Interviewer: The target is an XRE-family helix-turn-helix transcriptional regulator from Longimicrobium: MARYDPDPPFGAVLRRLRTDRRFTIEEAAQRGGVTANYLGDVERGQRNPTMKVVARILAGLQVSWTQFAELLDNSPEQKAP

The starting binder is an antibody Fv: VH: EVQLQQSGPELVRPGASMKISCKASGYTSTLTFDNWVKQSHGKNLEWIGLIIPSLGGASYNQKFKGKATLTVDKSSSTAYMELLSLTSEDSAVYYCARLVLDKKKKVYYLYWGQGTTLTVSS VL: QAVVTQESALTTSPGETVTLTCRSSTGAVADVDYVNWVQEKPDHLFTGLIGGTSNRMPGVPARFSGSLIGDKAALTITGAQTEDEAIYFCALRYGDQLVFGGGTKLTVL

Folding the sequences together gives this model.
Amino acid sequence: MARYDPDPPFGAVLRRLRTDRRFTIEEAAQRGGVTANYLGDVERGQRNPTMKVVARILAGLQVSWTQFAELLDNSPEQKAP
Amino acid sequence: EVQLQQSGPELVRPGASMKISCKASGYTSTLTFDNWVKQSHGKNLEWIGLIIPSLGGASYNQKFKGKATLTVDKSSSTAYMELLSLTSEDSAVYYCARLVLDKKKKVYYLYWGQGTTLTVSS
Amino acid sequence: QAVVTQESALTTSPGETVTLTCRSSTGAVADVDYVNWVQEKPDHLFTGLIGGTSNRMPGVPARFSGSLIGDKAALTITGAQTEDEAIYFCALRYGDQLVFGGGTKLTVL
């Protein structure tokens, strides 16, 4: 299975989707079947999740691949702080 | 000027697997959604799933989970659908259908391949 | 789950205006449903016509227009031509899913 290598602000977009839906890191992690520490690292760009894990996180947030892809495409190219 | 070229018709035996290709050419944006569609008897169209080439993420119609697998080869601009454990119920015409964002108009246009006829016979 | 419904067949004549409709079982069709209209000609030749409810794809003749009318999406052909005889599908987007109508066979006599 090919792994997507995200140069855009992948984690920042996930954080935005989570906070817009008013989930805490703990709630979103539970819904996505990951630990809160893991999700936090992903949001900060310190972990590079597989597409299977991304799919679970998005499902937990009730976000489609389409919504995620559109938000990424609208984000300026920049590195995480 | 977007063009989608699919692989040719296939005649296969029950139980086999087969892979249909869909090569894109012409101007395309970096954000596309590569859909696959089944057309059965008459004019009935069913959505099988999509894959997003820029991310590699795929989403499937529950009816086709375990039947279809979607992949992409970004270097050749080619999408693939593999169909497994074929039965006569899988005989149909299959299309790749690409949603492409027109950033100027901020809308999606749906482009179609020419279709691939699959016949599963014993 | 959503069911998209279209007229099964319509007949028109050259020069007439005809409107095809597209209804959703989930409620009124709106811009957020990202309506696409597609033409199928023999043999299985699919050509996109309209995206985003009302936007003609490049190369599509001006006689084709898309709109929302009441609770439905509509494709209007103003001044139908014999070459417009085809099957027309609408497609709505729900999350990642495309849902197609059953298609309308348009006959131009």
């Amino acid at each position: 299975m090919a792994r997507y290598d995200p140069d855009p602000p992948f984690g920042a977009v996930l954080r935005r989707l989570r906070t817009d839906r008013r989930f805490t890191i703990e709630e979103a992690a539970q819904r996505g079947g990951v630990t809160a520490n893991y999700l936090g690292d992903v949001e900060r760009g310190q972990r590079n999740p597989t597409m299977k894990v991304v799919a679970r996180i998005l499902a937990g947030l009730q976000v489609s691949w389409t919504q995620f892809a559109e938000l990424l495409d609208n984000s300026p190219e920049q590195k995480a702080p | 000027e977007v063009q989608l070229q699919q692989s040719g018709p296939e005649l296969v035996r029950p139980g086999a697997s087969m892979k249909i290709s869909c090569k894109a050419s012409g101007y395309t944006s970096t954000l596309t959604f590569d859909n696959w569609v089944k057309q059965s008897h008459g004019k009935n169209l069913e959505w099988i799933g999509l894959i997003i080439p820029s991310l590699g993420g795929a989403s499937y119609n529950q009816k086709f989970k375990g039947k279809a697998t979607l992949t992409v080869d970004k270097s050749s601009s080619t999408a693939y659908m593999e169909l497994l454990s074929l039965t006569s119920e899988d005989s149909a015409v299959y299309y790749c259908a690409r949603l492409v964002l027109d950033k100027k108009k901020k809308v999606y246009y749906l482009y179609w391949g020419q279709g691939t006829t699959l016949t599963v016979s014993s | 789950q959503a069911v998209v419904t279209q007229e099964s067949a319509l007949t028109t004549s050259p020069g007439e205006t005809v409107t095809l409709t597209c209804r959703s079982s989930t409620g009124a069709v709106a811009d957020v449903d990202y309506v696409n209209w597609v033409q199928e000609k023999p043999d299985h030749l699919f050509t996109g016509l309209i995206g985003g409810t009302s936007n003609r794809m490049p190369g599509v003749p001006a006689r084709f227009s898309g709109s929302l009318i009441g609770d439905k999406a509509a494709l209007t052909i103003t001044g139908a031509q014999t070459e417009d005889e085809a099957i027309y599908f609408c497609a709505l987007r729900y999350g990642d899913q495309l849902v197609f109508g059953g298609g309308t066979k348009l006959t131009v006599l």

Where do they meet?

Designer: Around the target's helical stretch from Trp65 to Asp73, numbering each chain sequentially. Heavy-chain Leu31, Phe33, Ile52 and Leu55 surround target Ala69. Light-chain Asp96 hydrogen-bonds to target Trp65 and Thr66, while heavy-chain Tyr108 and light-chain Arg93 engage target Glu70. Every structure and outcome here is a computational prediction, not a laboratory measurement.

Interviewer: Take heavy-chain G57V/L99R. Gly57 grazes target Met51 and Trp65, and Leu99 has no stable contact. Does this strengthen or weaken the complex?

Designer: It is predicted to strengthen it, so this mutant becomes the parent sequence. The binder repositions, Val57 rests against target Trp65, and Arg99 forms a salt bridge with target Glu70, which loses its hydrogen bond to heavy-chain Tyr108. Either the nonpolar cover or the charge pairing could explain the gain.

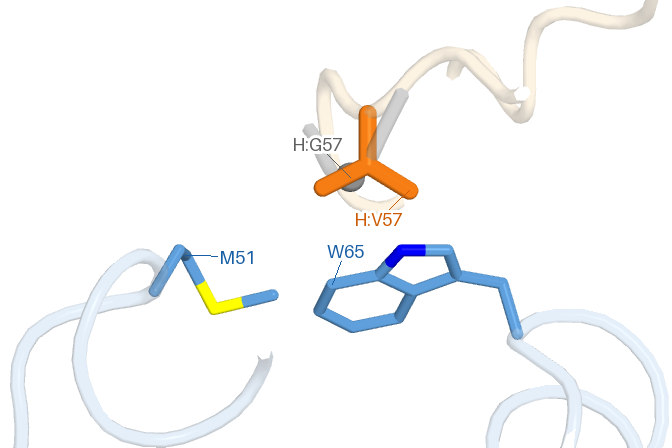
Heavy-chain G57V beside target Met51 and Trp65, with the old side chain gray, the new orange and target residues blue. Each close-up shows one of several predicted models, with close polar atoms joined by dashes; the text counts only contacts that most of the models share.

Interviewer: In heavy-chain L55F/L101Y/Y108W, Leu55 starts against target Met51, Trp65, Phe68 and Ala69, Leu101 is free, and Tyr108 meets target Glu70. How does the interaction change?

Designer: The modelled interaction is greatly diminished. Phe55 reaches target Phe10 and Leu72 but loses Phe68, Tyr101 skims the surface, and Trp108 still meets target Glu70. The added bulk may fit poorly, but the contacts reveal no clear culprit.

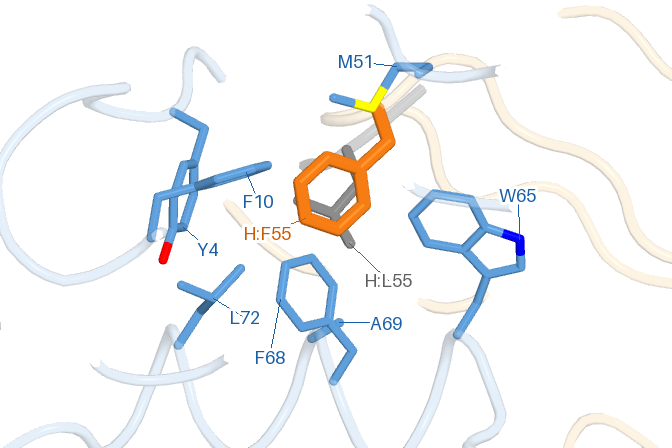
Heavy-chain L55F among target Phe10, Met51, Trp65, Phe68, Ala69 and Leu72.

Interviewer: Heavy-chain F33L/V57I replaces Phe33, which covers target Thr66, Ala69 and Glu70, and Val57, on target Trp65. What is the expected outcome?

Designer: Probably diminished binding. Ile57 adds target Met51, but Leu33 keeps only target Thr66. Leucine seems unable to span the helix as the broad ring does.

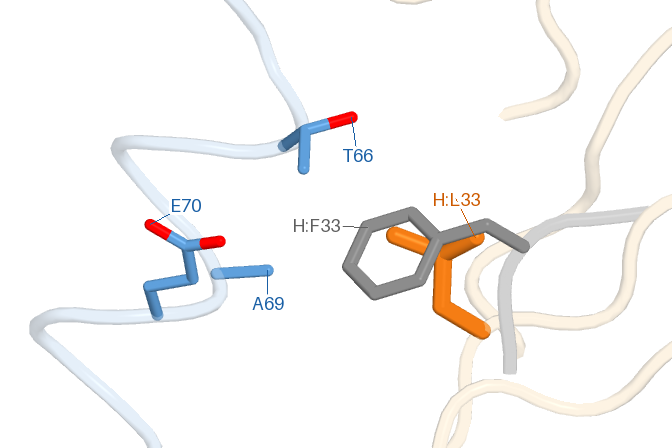
Heavy-chain F33L with target Thr66, Ala69 and Glu70.

Interviewer: Heavy-chain L101R and light-chain D31T replace residues without lasting target contacts. Do they reduce the binder's hold?

Designer: No, the predicted hold becomes firmer, and both are carried forward. The binder resettles, with Arg101 hydrogen-bonding to target Asn74 and Thr31 still unengaged. A long polar side chain plausibly suits the helix's polar end, though neither mutation is tested alone.

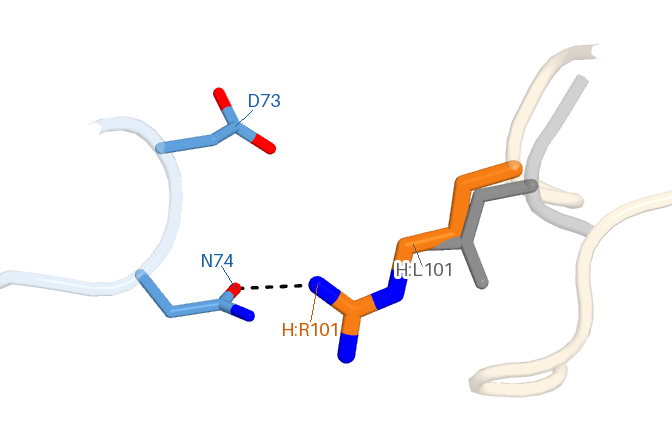
Heavy-chain L101R near target Asp73 and Asn74.

Interviewer: Consider heavy-chain F33W/L55N. Phe33 covers target Thr66, Ala69 and Glu70, and Leu55 now nestles among target Phe10, Met51, Trp65, Phe68 and Ala69. Is the complex stronger or weaker?

Designer: Much weaker in the prediction, with no reliable bound arrangement from which to read contacts. Polar asparagine may be unsuited to that hydrophobic patch, and tryptophan may crowd the helix.

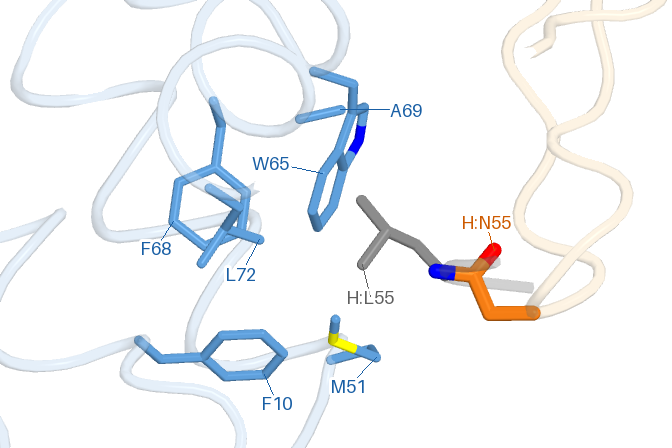
Heavy-chain L55N, overlaid on the parent's pose, with target Phe10, Met51, Trp65 and Phe68.

Interviewer: Light-chain A30T/V32S/N55Y changes residues that make no consistent contact. How does it alter the interaction?

Designer: The computed interaction is enhanced, making this the parent sequence. Ser32 hydrogen-bonds to target Lys79, Tyr55 and light-chain Thr31 meet target Ala80, and Thr30 stays free. Heavy-chain Arg101 also bonds to the backbone of target Ser75 and Pro76. Together, the mutations appear to secure the target's C-terminal tail.

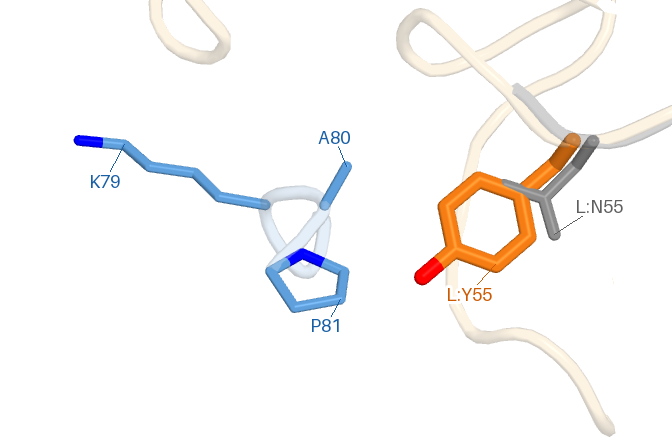
Light-chain N55Y near target Lys79, Ala80 and Pro81, with the earlier binder overlaid on the new pose.

Interviewer: What should we expect from heavy-chain L31H/S54I/Y108T? Leu31 lies across target Ala69, Glu70 and Asp73, Ser54 is free, and Tyr108 engages target Glu70, Ser75 and Glu77.

Designer: Probably much poorer binding. His31 keeps only target Asp73, adding a hydrogen bond, while Ile54 and Thr108 have no stable partners. Heavy-chain Arg99 loses its salt bridges to target Glu70 and Glu77, although light-chain Arg93 picks up the former. The likely cost is loosening helix and tail together.

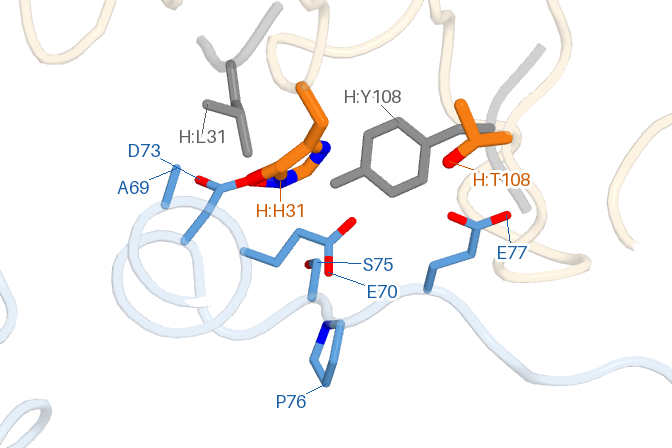
Heavy-chain L31H/Y108T with target Ala69, Glu70, Asp73, Ser75 and Glu77.

Interviewer: Heavy-chain F33P comes with light-chain T53I. Phe33 spans target Thr66, Ala69 and Glu70, while Thr53 brushes target Ala80. Is the hold reduced?

Designer: Yes, the predicted hold is sharply reduced. Pro33 hardly reaches target Thr66, and Ile53 is unengaged. The binder moves, drawing heavy-chain Leu31 and Leu55 off target Ala69. Proline removes the aromatic surface and may also distort the loop.

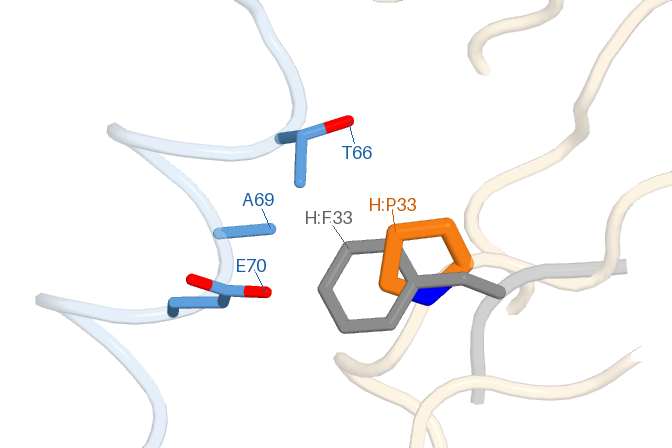
Heavy-chain F33P beside target Thr66, Ala69 and Glu70.

Interviewer: In light-chain T31V/Y34N/G95L, Thr31 starts on target Ala80, Tyr34 on target Glu77 and Lys79, and Gly95 just beside target Ser64 and Thr66. Does this strengthen or weaken the complex?

Designer: It weakens the modelled complex. Leu95 settles against target Ser64, but Val31 only grazes the tail and Asn34 loses target Lys79. Heavy-chain Arg101 and Tyr108 also lose hydrogen bonding to the tail, suggesting that the light chain helps position it.

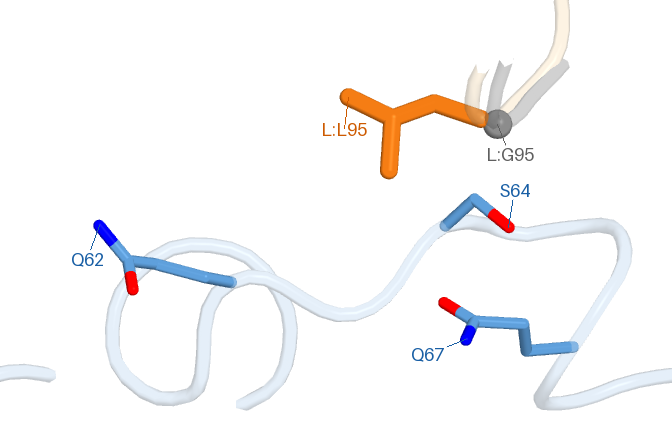
Light-chain G95L near target Gln62, Ser64 and Gln67.

Interviewer: Heavy-chain L31F with light-chain S32V changes the leucine on target Ala69, Glu70 and Asp73 and the serine bonded to target Lys79. What happens to the interaction?

Designer: It is predicted to be greatly diminished. Neither new residue keeps a stable contact, the binder is displaced, and heavy-chain Leu55 loses target Ala69. The ring may not fit where leucine does, and valine lacks serine's hydrogen-bonding hydroxyl.

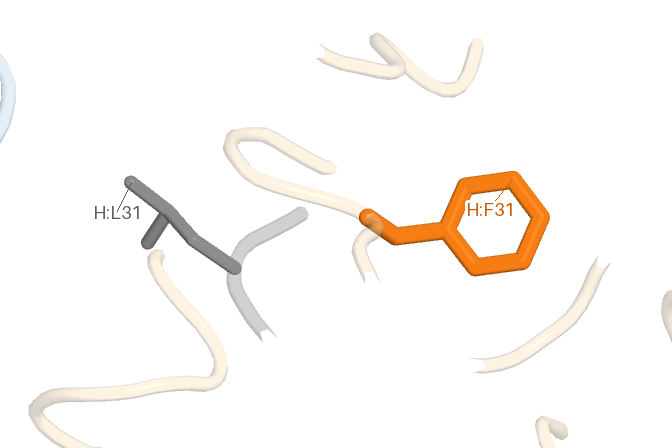
Heavy-chain L31F, with the parent overlaid on the new pose and no target residue near enough to draw.

Interviewer: Take heavy-chain S54K with light-chain S32D/Y55F. Ser54 is free, Ser32 bonds to target Lys79, and Tyr55 rests on target Ala80. What is the expected outcome?

Designer: Probably about the same binding, so the parent sequence stays. Lys54 forms a salt bridge with target Asp73, Asp32 forms another with target Lys79, and Phe55 keeps target Ala80. The new charge pairs may only repay the cost of shedding water.

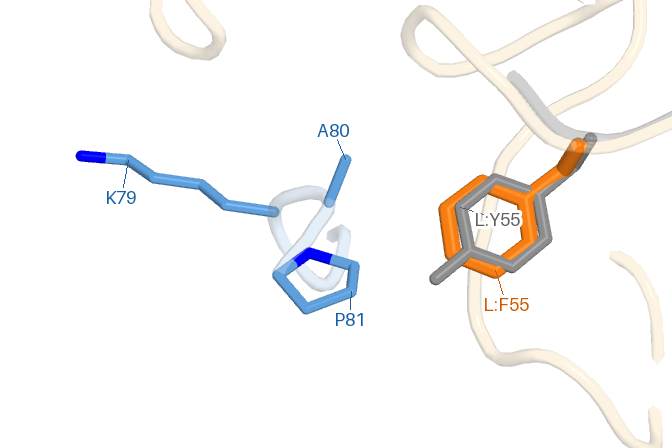
Light-chain Y55F with target Lys79, Ala80 and Pro81.

Interviewer: Heavy-chain K106Q accompanies light-chain Y55L. Lys106 bonds backbone to backbone with target Gln78, and Tyr55 touches target Ala80. Does the hold loosen?

Designer: Yes, the computed hold is reduced, and both contacts disappear. A backbone bond needs no particular side chain, so its loss may reflect a change in loop shape.

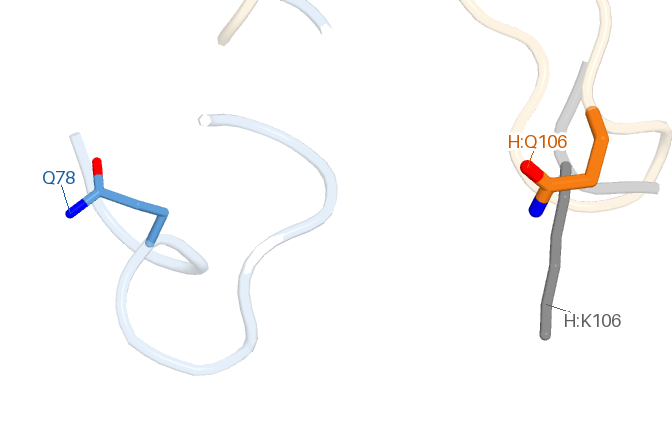
Heavy-chain K106Q beside target Gln78.

Interviewer: Heavy-chain K106V with light-chain Y55I changes those same partners of target Gln78 and Ala80. Does it strengthen or weaken the complex?

Designer: Neither appreciably, in the prediction, and the parent sequence stands. Val106 keeps the backbone bond and also leans against target Gln78. That may offset Ile55 leaving target Ala80 and heavy-chain Arg101 losing its hydrogen bonds to the tail.

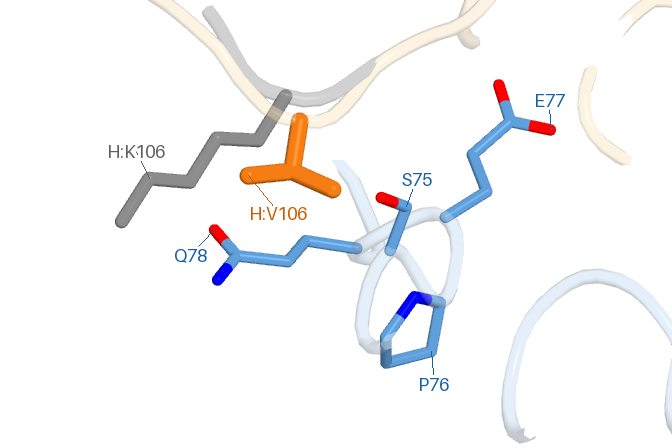
Heavy-chain K106V with target Ser75, Pro76, Glu77 and Gln78.

Interviewer: In light-chain G52D/G95A, Gly52 initially skims target Glu77 and Ala80, and Gly95 skims target Ser64 and Thr66. How is the interaction altered?

Designer: The modelled interaction is diminished. Ala95 remains marginal, and Asp52 finds no partner. As the binder moves, heavy-chain Arg99 loses target Glu77 and heavy-chain Arg101 loses target Ser75. Aspartate may crowd the tail or repel its glutamate.

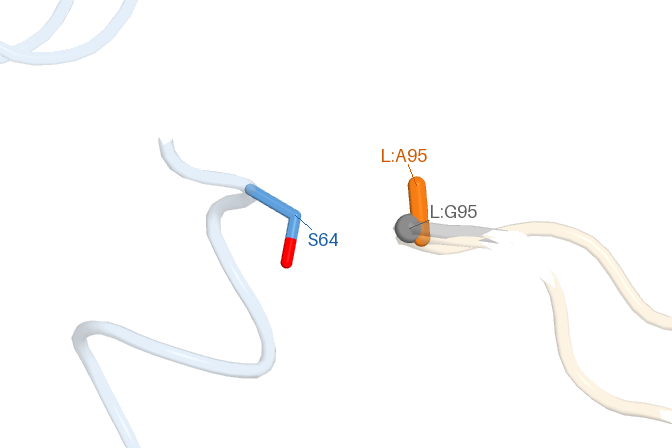
Light-chain G95A near target Ser64.

Interviewer: What do you expect from heavy-chain K105L with light-chain S32V/G52E? Lys105 brushes target Gln78, Ser32 bonds to target Lys79, and Gly52 borders target Glu77 and Ala80.

Designer: Probably diminished binding. None of the replacements holds a contact, the binder repositions, and the same heavy-chain arginines lose target Glu77 and Ser75. An acid at light-chain 52 again looks unfavorable, though the missing serine hydroxyl could also matter.

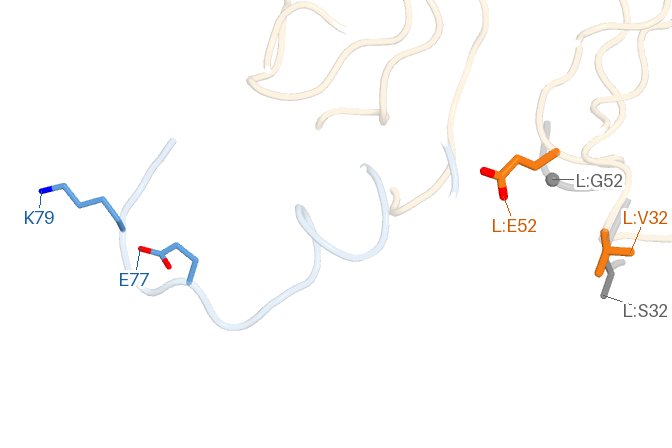
Light-chain S32V/G52E with target Glu77 and Lys79.

Interviewer: Which design comes out best overall?

Designer: The one carrying heavy-chain G57V/L99R/L101R and light-chain A30T/D31T/V32S/N55Y. Its interface is confidently modelled, and its predicted binding is far better than the starting binder's. Its sequence is: VH: EVQLQQSGPELVRPGASMKISCKASGYTSTLTFDNWVKQSHGKNLEWIGLIIPSLGVASYNQKFKGKATLTVDKSSSTAYMELLSLTSEDSAVYYCARRVRDKKKKVYYLYWGQGTTLTVSS VL: QAVVTQESALTTSPGETVTLTCRSSTGAVTTSDYVNWVQEKPDHLFTGLIGGTSYRMPGVPARFSGSLIGDKAALTITGAQTEDEAIYFCALRYGDQLVFGGGTKLTVL

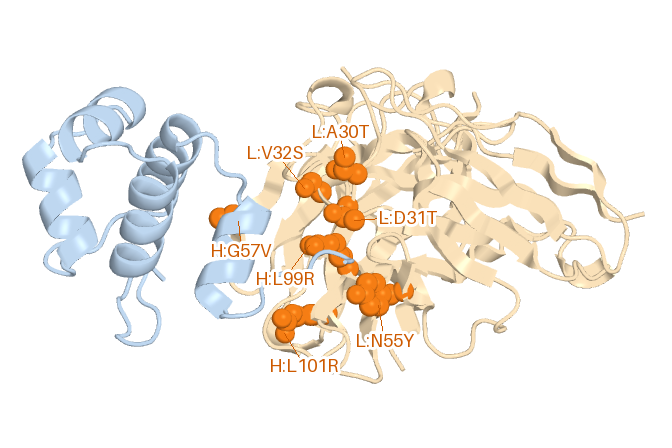
The whole final complex, with the target pale blue, the binder pale orange and side chains that differ from the start as orange spheres.

Interviewer: So what does this target want from a binder?

Designer: The predictions favor closely fitted hydrophobic cover on the helix and polar contacts along the tail, although grouped mutations leave individual contributions uncertain. On the helix, that means heavy-chain Leu31, Phe33, Ile52, Leu55 and Val57 around target Trp65 and Ala69, with light-chain Asp96 bonding to the backbone at the helix's start.

Toward the tail, they favor heavy-chain Arg99 and light-chain Arg93 against the target's glutamates, and heavy-chain Arg101 and Tyr108 bonding to its backbone. Lysine or valine at heavy-chain 106 preserves backbone pairing with target Gln78. Target Lys79 suits light-chain Tyr34 and a serine or aspartate at light-chain 32. An aromatic ring at light-chain 55 reaches target Ala80, though that contact seems dispensable.

They argue against resizing or adding polarity at heavy-chain 31, 33 and 55, shrinking heavy-chain Tyr108 or light-chain Tyr34, and replacing light-chain Gly52 with an acid. Extra salt bridges do not necessarily improve predicted binding.